# Fitting a minibinder to ribonuclease VapC

This site on the bacterial ribonuclease VapC poses a problem of mixed chemistry: a largely helical surface presents leucines, alanines and a methionine alongside acidic side chains. A binder has to cover the nonpolar patch while leaving each carboxylate with water or a polar partner.

Target sequence: MPRMSARAFIDSNIVLYLLSADVTKADRAEAVIAAGGVVSVQVLNEVTNVARRKLRMAWAETDELIAGLRSACAVEPLTLQTHDTGRRLAARYGLSVYAAMIASAALLAGCDRLFSEDMQHGLLLDRQLRVCNPFIAPS

Starting binder, 94 residues: RDFFFRFDSFSDFLSNLRDYRRDFLSSPAIFLDFFGSVLDFFRRRSPEPEIYMLIAGFLLRIFGILGRSSFTPEQLEEYRRLKREEAEEARRAA

The binder's helix 3 initially makes most of the contacts, with helix 1 alongside. All structures and binding effects described here are computed, not measured. Each design applies mutations to the running best, beginning with the starting binder.

## R61→K

Q: Before R61→K goes on an order sheet, is it predicted to hurt binding?

A: Yes, predicted binding suffers greatly. R61, on binder helix 3, lies against target A26 and forms salt bridges with target D27 and E30. Lysine keeps the charge, yet the variant cannot be placed reliably, suggesting that arginine's broad, hydrogen-bonding guanidinium group matters.

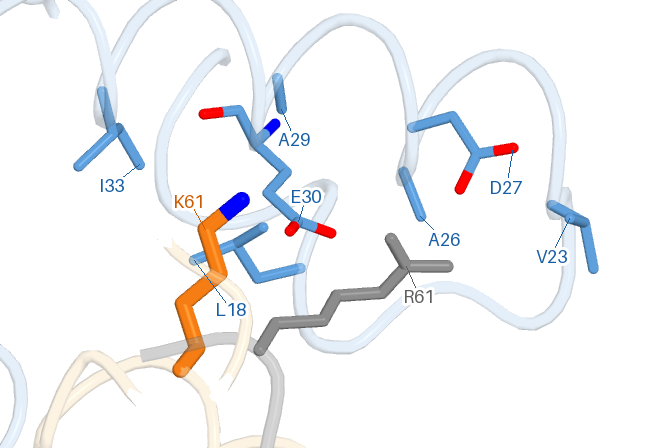
R61→K laid onto the earlier pose, with the old side chain gray, the new one orange, and target residues including D27 and E30 blue. Each close-up shows one of several predicted models, with close polar atoms joined by dashes; the text goes by what most predictions agree on, which may be fewer bonds.

## R61→M

Q: Does R61→M weaken or strengthen the modelled association?

A: It weakens it sharply, leaving the binding geometry uncertain. Methionine is long and flexible like arginine but uncharged, so it cannot replace the salt bridges to target D27 and E30.

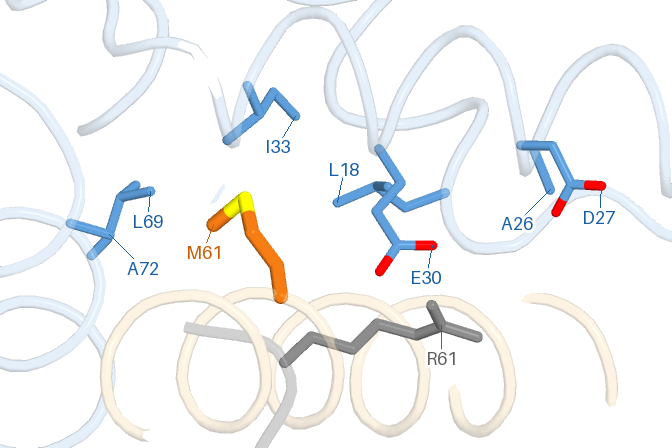
R61→M near target A26, D27 and E30.

## R61→H

Q: How does R61→H compare with the running best in predicted affinity?

A: It falls far short, and no dependable complex emerges. Histidine is probably too short, and too seldom charged, to engage both target carboxylates.

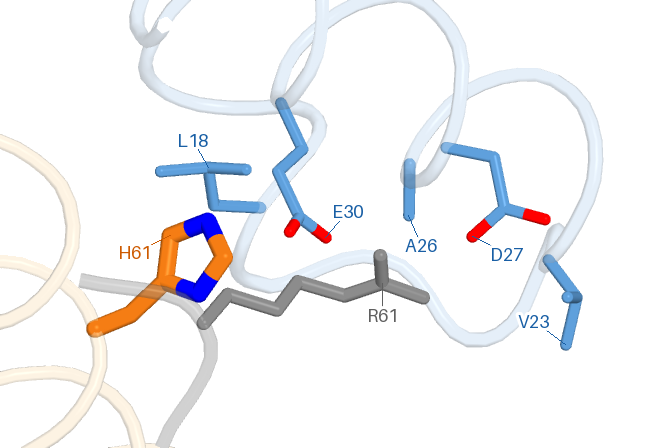
R61→H laid onto the earlier pose, beside target A26, D27 and E30.

## L14→H and R21→H

Q: Which way does computed affinity move with L14→H and R21→H?

A: Downward. On binder helix 1, L14 rests against target E64, while R21 only grazes target S71. Losing leucine's packing may be the cost, but the new contacts are uncertain and neither mutation is tested alone.

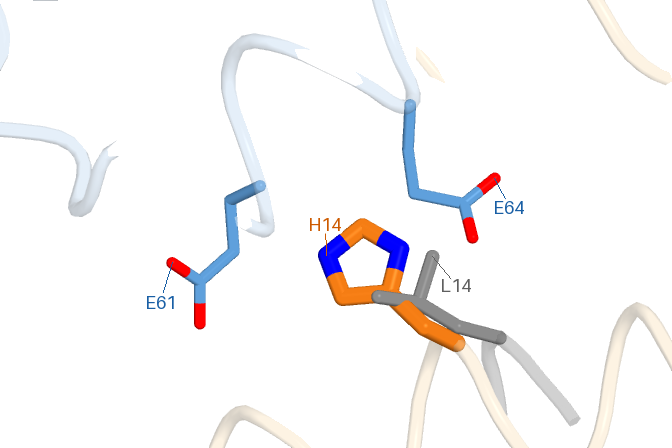
L14→H near target E61 and E64.

## L14→D

Q: Is L14→D expected to hurt binding?

A: Yes, predicted binding suffers, and the binder's placement becomes doubtful. Leucine can lie along the methylene groups of target E64, whereas aspartate probably repels that residue's negative charge.

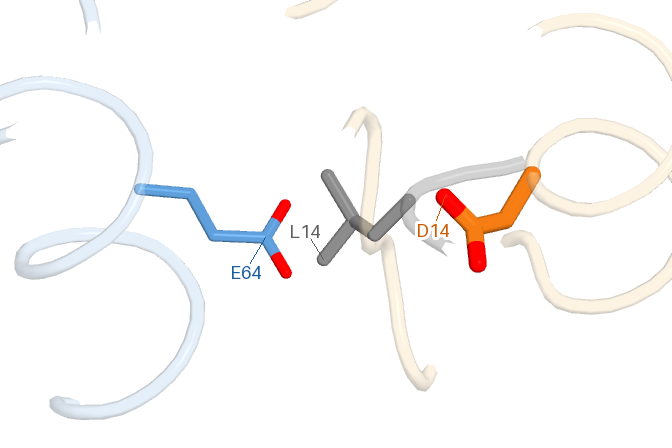
L14→D beside target E64.

## F10→H and L14→F

Q: Do F10→H and L14→F weaken or strengthen the modelled association?

A: Neither, so the running best stays. On binder helix 1, position 10 loses its contact with target E61, while the new F14 touches target E61 instead of E64. One aromatic ring may be standing in for the other.

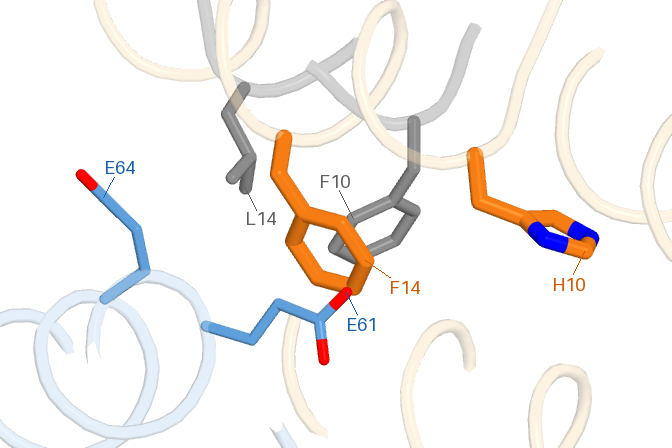
F10→H and L14→F with target E61 and E64.

## L14→N and I55→N

Q: How does the design with L14→N and I55→N compare in predicted affinity?

A: It falls short of the running best, with no clear binding arrangement. Binder L14 covers part of target E64, and I55 on helix 3 meets target M57. Small polar amides probably pack less well, though their separate effects are unknown.

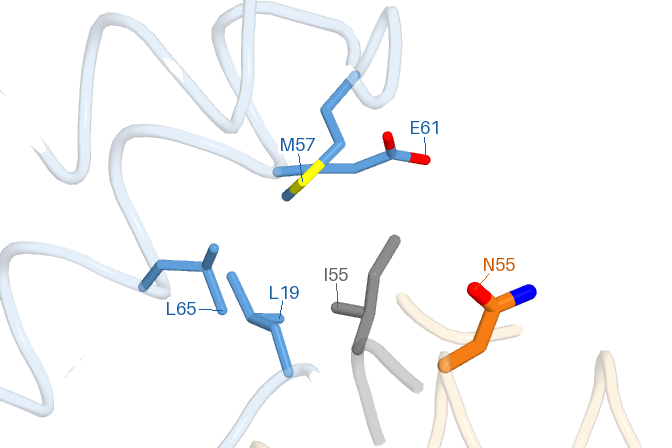
I55→N laid onto the earlier pose, near target M57, E61 and L65.

## L59→T

Q: In which direction does L59→T move computed affinity?

A: Steeply upward, and this design becomes the running best. L59 on binder helix 3 presses against target E64 and L65, whereas threonine only brushes L65. Binder I51 gains contact with target M57, and binder R68 with target E30 and A34. Meanwhile, binder L14 leaves target E64, and binder I62 leaves target L18 and A72. The smaller side chain may let the helix settle more favorably.

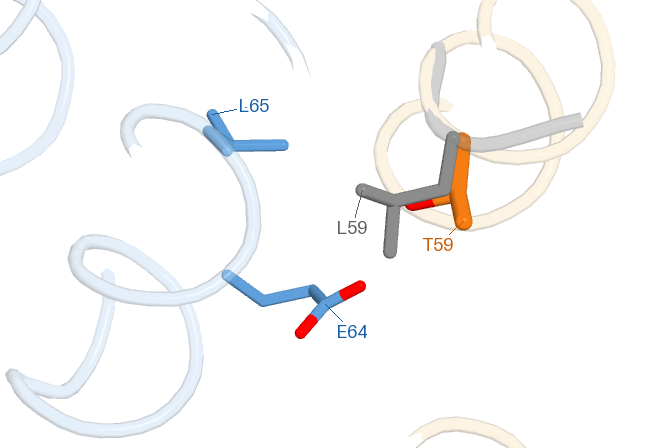
L59→T beside target E64 and L65.

## L54→E and R61→P

Q: With T59 carried forward, are L54→E and R61→P predicted to hurt binding?

A: Yes, severely, and no reliable placement remains. L54 on binder helix 3 covers target L19, S20 and A21, where glutamate would bring an unpaired charge. Proline removes the salt bridges to target D27 and E30 and may kink the helix. Either could account for the loss.

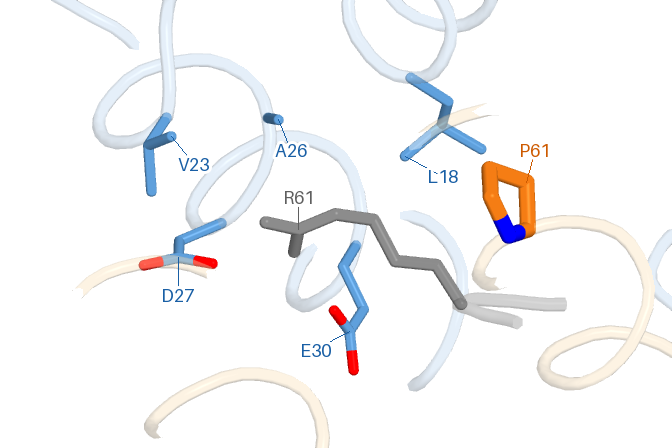
R61→P laid onto the earlier pose, near target A26, D27 and E30.

## R44→G

Q: Does R44→G strengthen or weaken the modelled association?

A: It weakens it greatly, leaving the complex ill defined. R44 on binder helix 2 has no consistent target contact, so contacts do not explain this. Flexible glycine may destabilize the binder's fold.

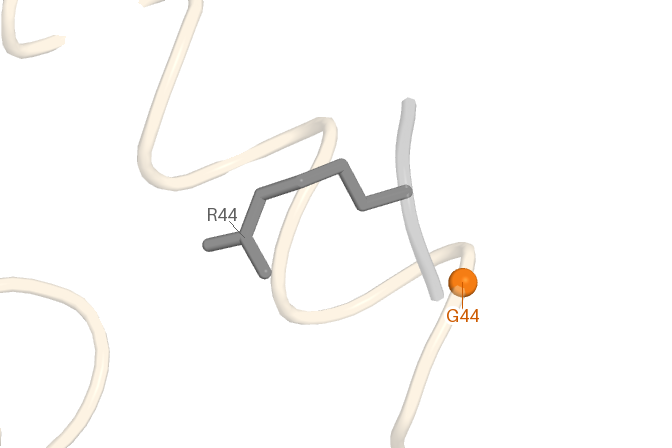
R44→G laid onto the earlier pose, with no target residue close enough to draw.

## F58→V and Y79→K

Q: Where do F58→V and Y79→K leave predicted affinity relative to the running best?

A: Far below it, with the docking uncertain. F58 on binder helix 3 nestles among target L18, L19 and L65, while Y79 on helix 4 hydrogen-bonds to target E30. Valine probably underfills the leucine patch, but losing tyrosine may also contribute.

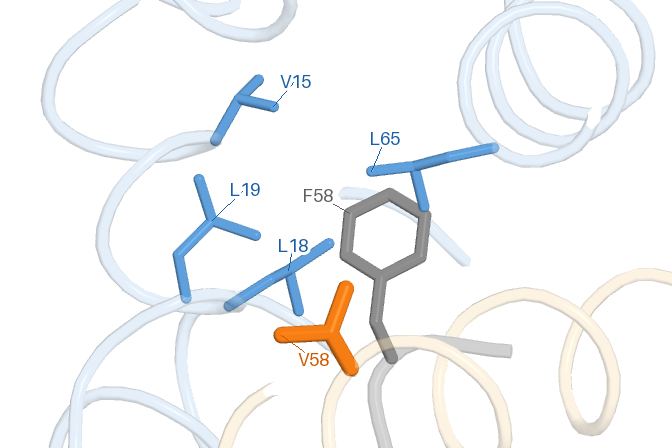
F58→V among target V15, L18, L19 and L65.

## G57→S

Q: Which way does G57→S shift computed affinity?

A: Sharply downward. G57 on binder helix 3 just reaches target L18, and serine makes no lasting target contact. Binder R18 gains a salt bridge to target E64, and binder I62 meets target L18 and L69. However, binder I51, I55 and R68 lose packing against target M57, E61 and E30, respectively. Even a small side chain here may displace the helix.

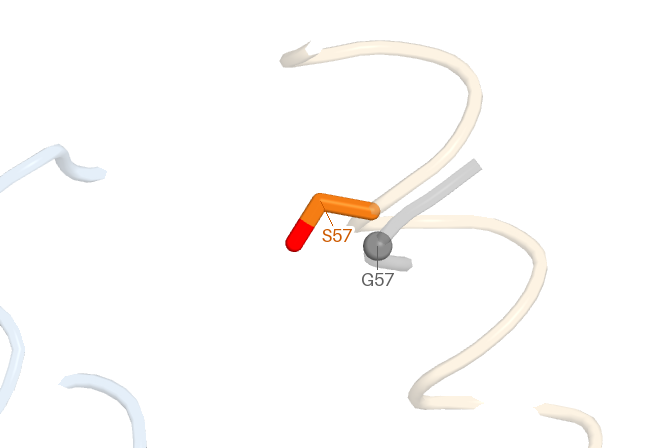
G57→S, with no target residue near enough to show.

## I62→R

Q: Would ordering I62→R mean a loss in predicted binding?

A: Yes, a large one, and the variant has no trustworthy placement. I62 on binder helix 3 sits over target G68. Glycine exposes the target's backbone to close packing, which probably suits isoleucine better than long, charged arginine.

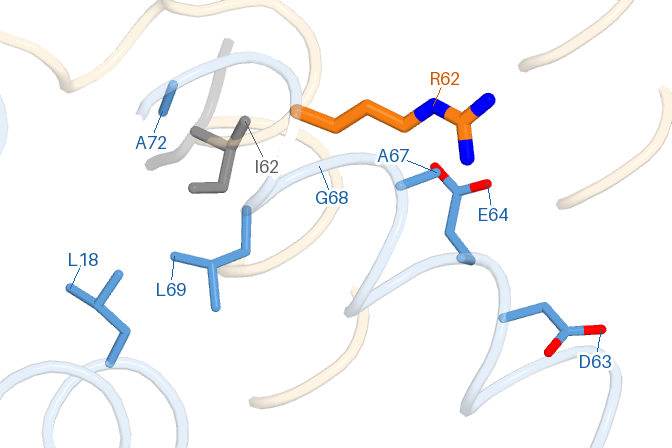
I62→R laid onto the earlier pose, near target L18, G68 and A72.

## I51→E

Q: Does I51→E tighten or loosen the modelled association?

A: It loosens it greatly, and the new contacts cannot be assigned. I51 on binder helix 3 touches target L55 and M57. Those nonpolar side chains probably offer little compensation for stripping water from a carboxylate.

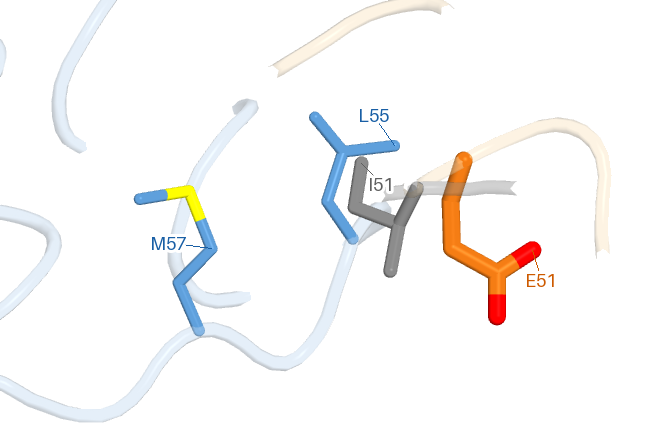
I51→E beside target L55 and M57.

## T59→L and I62→H

Q: How does the design with T59→L and I62→H compare in expected affinity?

A: It trails the running best by a wide margin and lacks a settled orientation. Restoring leucine near target L65 undoes the earlier gain, while histidine brings a polar ring toward target G68. The reversal alone could explain the drop.

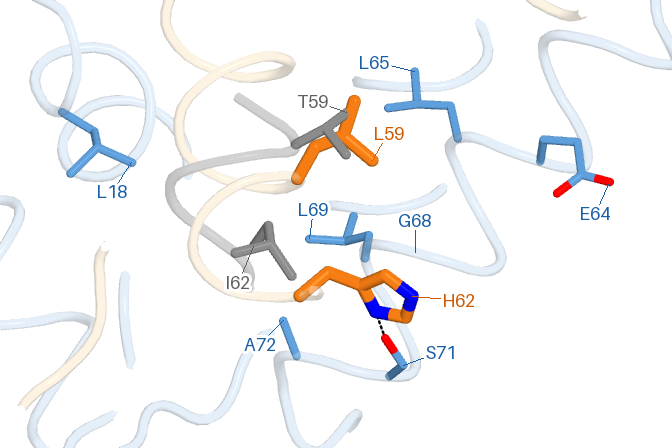
T59→L and I62→H near target E64, L65 and G68.

## S69→E and E86→F

Q: Where does computed affinity go with S69→E and E86→F?

A: Strongly upward, and both mutations join the running best. Neither position, on binder helices 3 and 4 respectively, holds a target contact before or after. Binder L14 now lies against target A60, E61 and E64, while binder L66, R68 and A87 lose contact with target A72, A34 and V23, respectively. The benefit seems indirect, perhaps a shift among the helices, and cannot be credited to either mutation alone.

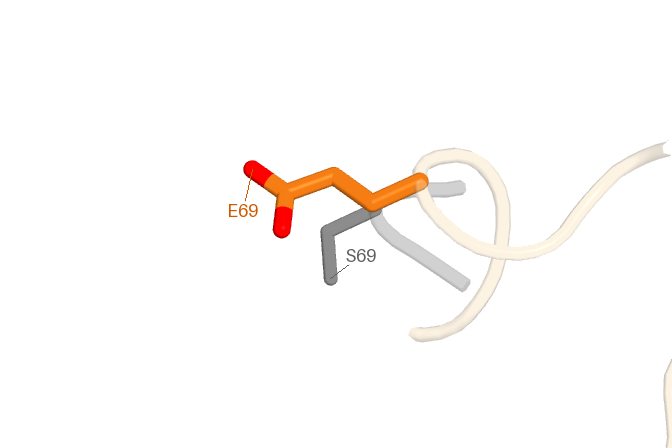
S69→E, with no target residue within drawing range.

## I51→V

Q: Is I51→V predicted to hurt binding?

A: No, it is essentially neutral, and the running best keeps I51. Valine retains contact with target M57 but loses target L55, while binder L17 picks up target E64. A smaller branched, nonpolar side chain appears sufficient.

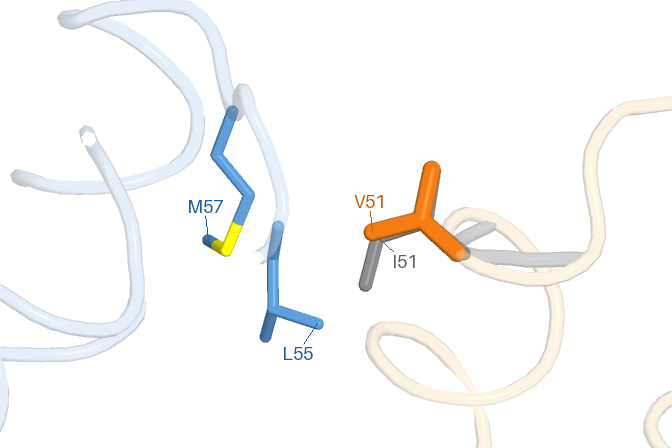
I51→V beside target L55 and M57.

## I51→R and K83→R

Q: Do I51→R and K83→R weaken or strengthen the modelled association?

A: They weaken it. Binder R51 keeps target L55 but loses M57. On binder helix 4, R83 preserves lysine's salt bridges to target D27 and E30 and adds packing against E30. Binder A87 regains target V23, but binder L14 loses target A60 and E64, and binder R61 loses a hydrogen bond to the backbone of target A26. Charge at position 51 is a plausible cause, though it is not isolated here.

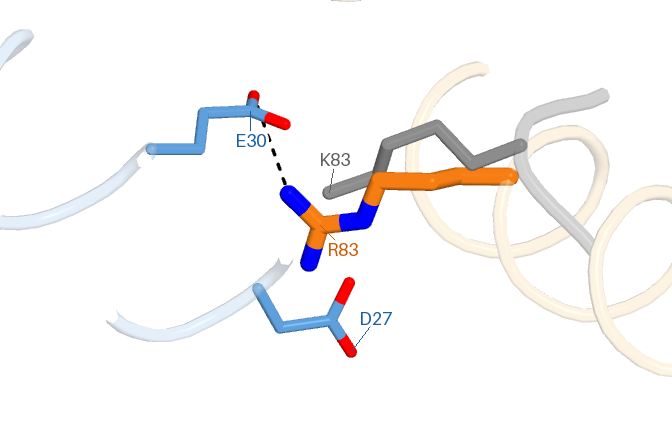
K83→R with target D27 and E30.

## R21→N and I62→H

Q: How does predicted affinity with R21→N and I62→H compare with the running best?

A: It falls far short, and the binding mode is unresolved. Binder R21 by now forms a salt bridge with target E64, which neutral asparagine cannot supply. Histidine may again fit poorly over target G68, but the two effects cannot be separated.

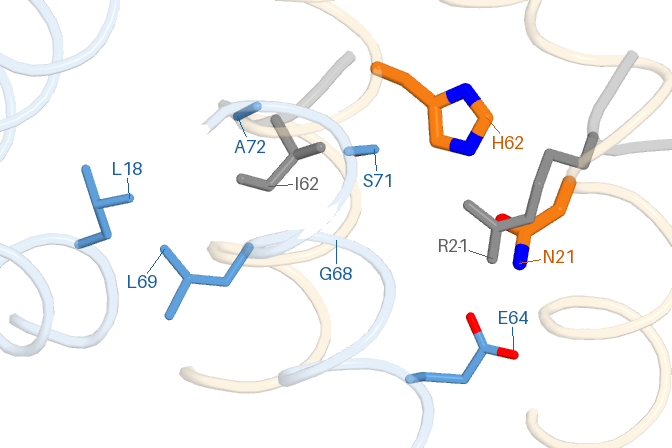
R21→N and I62→H laid onto the earlier pose, near target E64, G68 and S71.

## What this target wants from a binder

The best design overall carries L59→T, S69→E and E86→F. It is predicted to bind far better than the start, through a confidently modelled interface.

Final sequence: RDFFFRFDSFSDFLSNLRDYRRDFLSSPAIFLDFFGSVLDFFRRRSPEPEIYMLIAGFTLRIFGILGRESFTPEQLEEYRRLKREFAEEARRAA

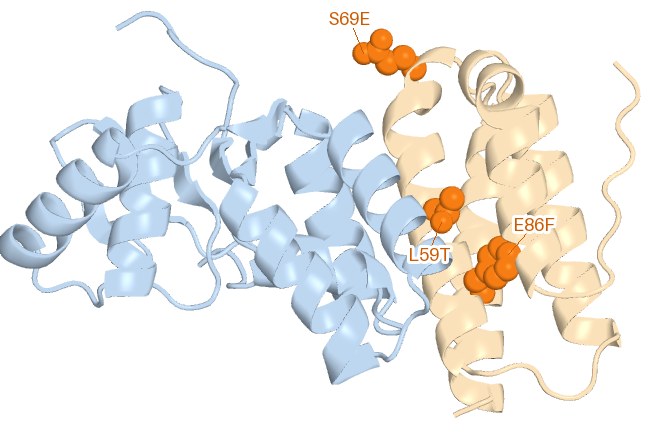
The final complex, with the target pale blue, the binder pale orange and side chains that differ from the start as orange spheres.

The predictions favor a nonpolar face on binder helix 3. It places an aromatic F58 on the target's leucines, isoleucine or valine at position 51 against target M57, and I62 over target G68, supported by binder L54, I55, I65 and L66. More bulk is not always better: threonine is preferred to leucine at position 59, and glycine to serine at 57.

Opposite target D27 and E30, the predictions favor arginine at binder position 61, where even lysine is a poor substitute. Binder R68, Y79 and K83 supply further polar partners around that acidic patch. On helix 1, the favored design has a nonpolar residue at 14, along target E61 and E64, and a positive one at 21.

The predictions disfavor acidic residues at binder positions 14 and 51, arginine at 62 and glycine at 44. Together with the paired gain from E69 and F86, that last result suggests that positions without direct contacts also shape how well the binding face fits.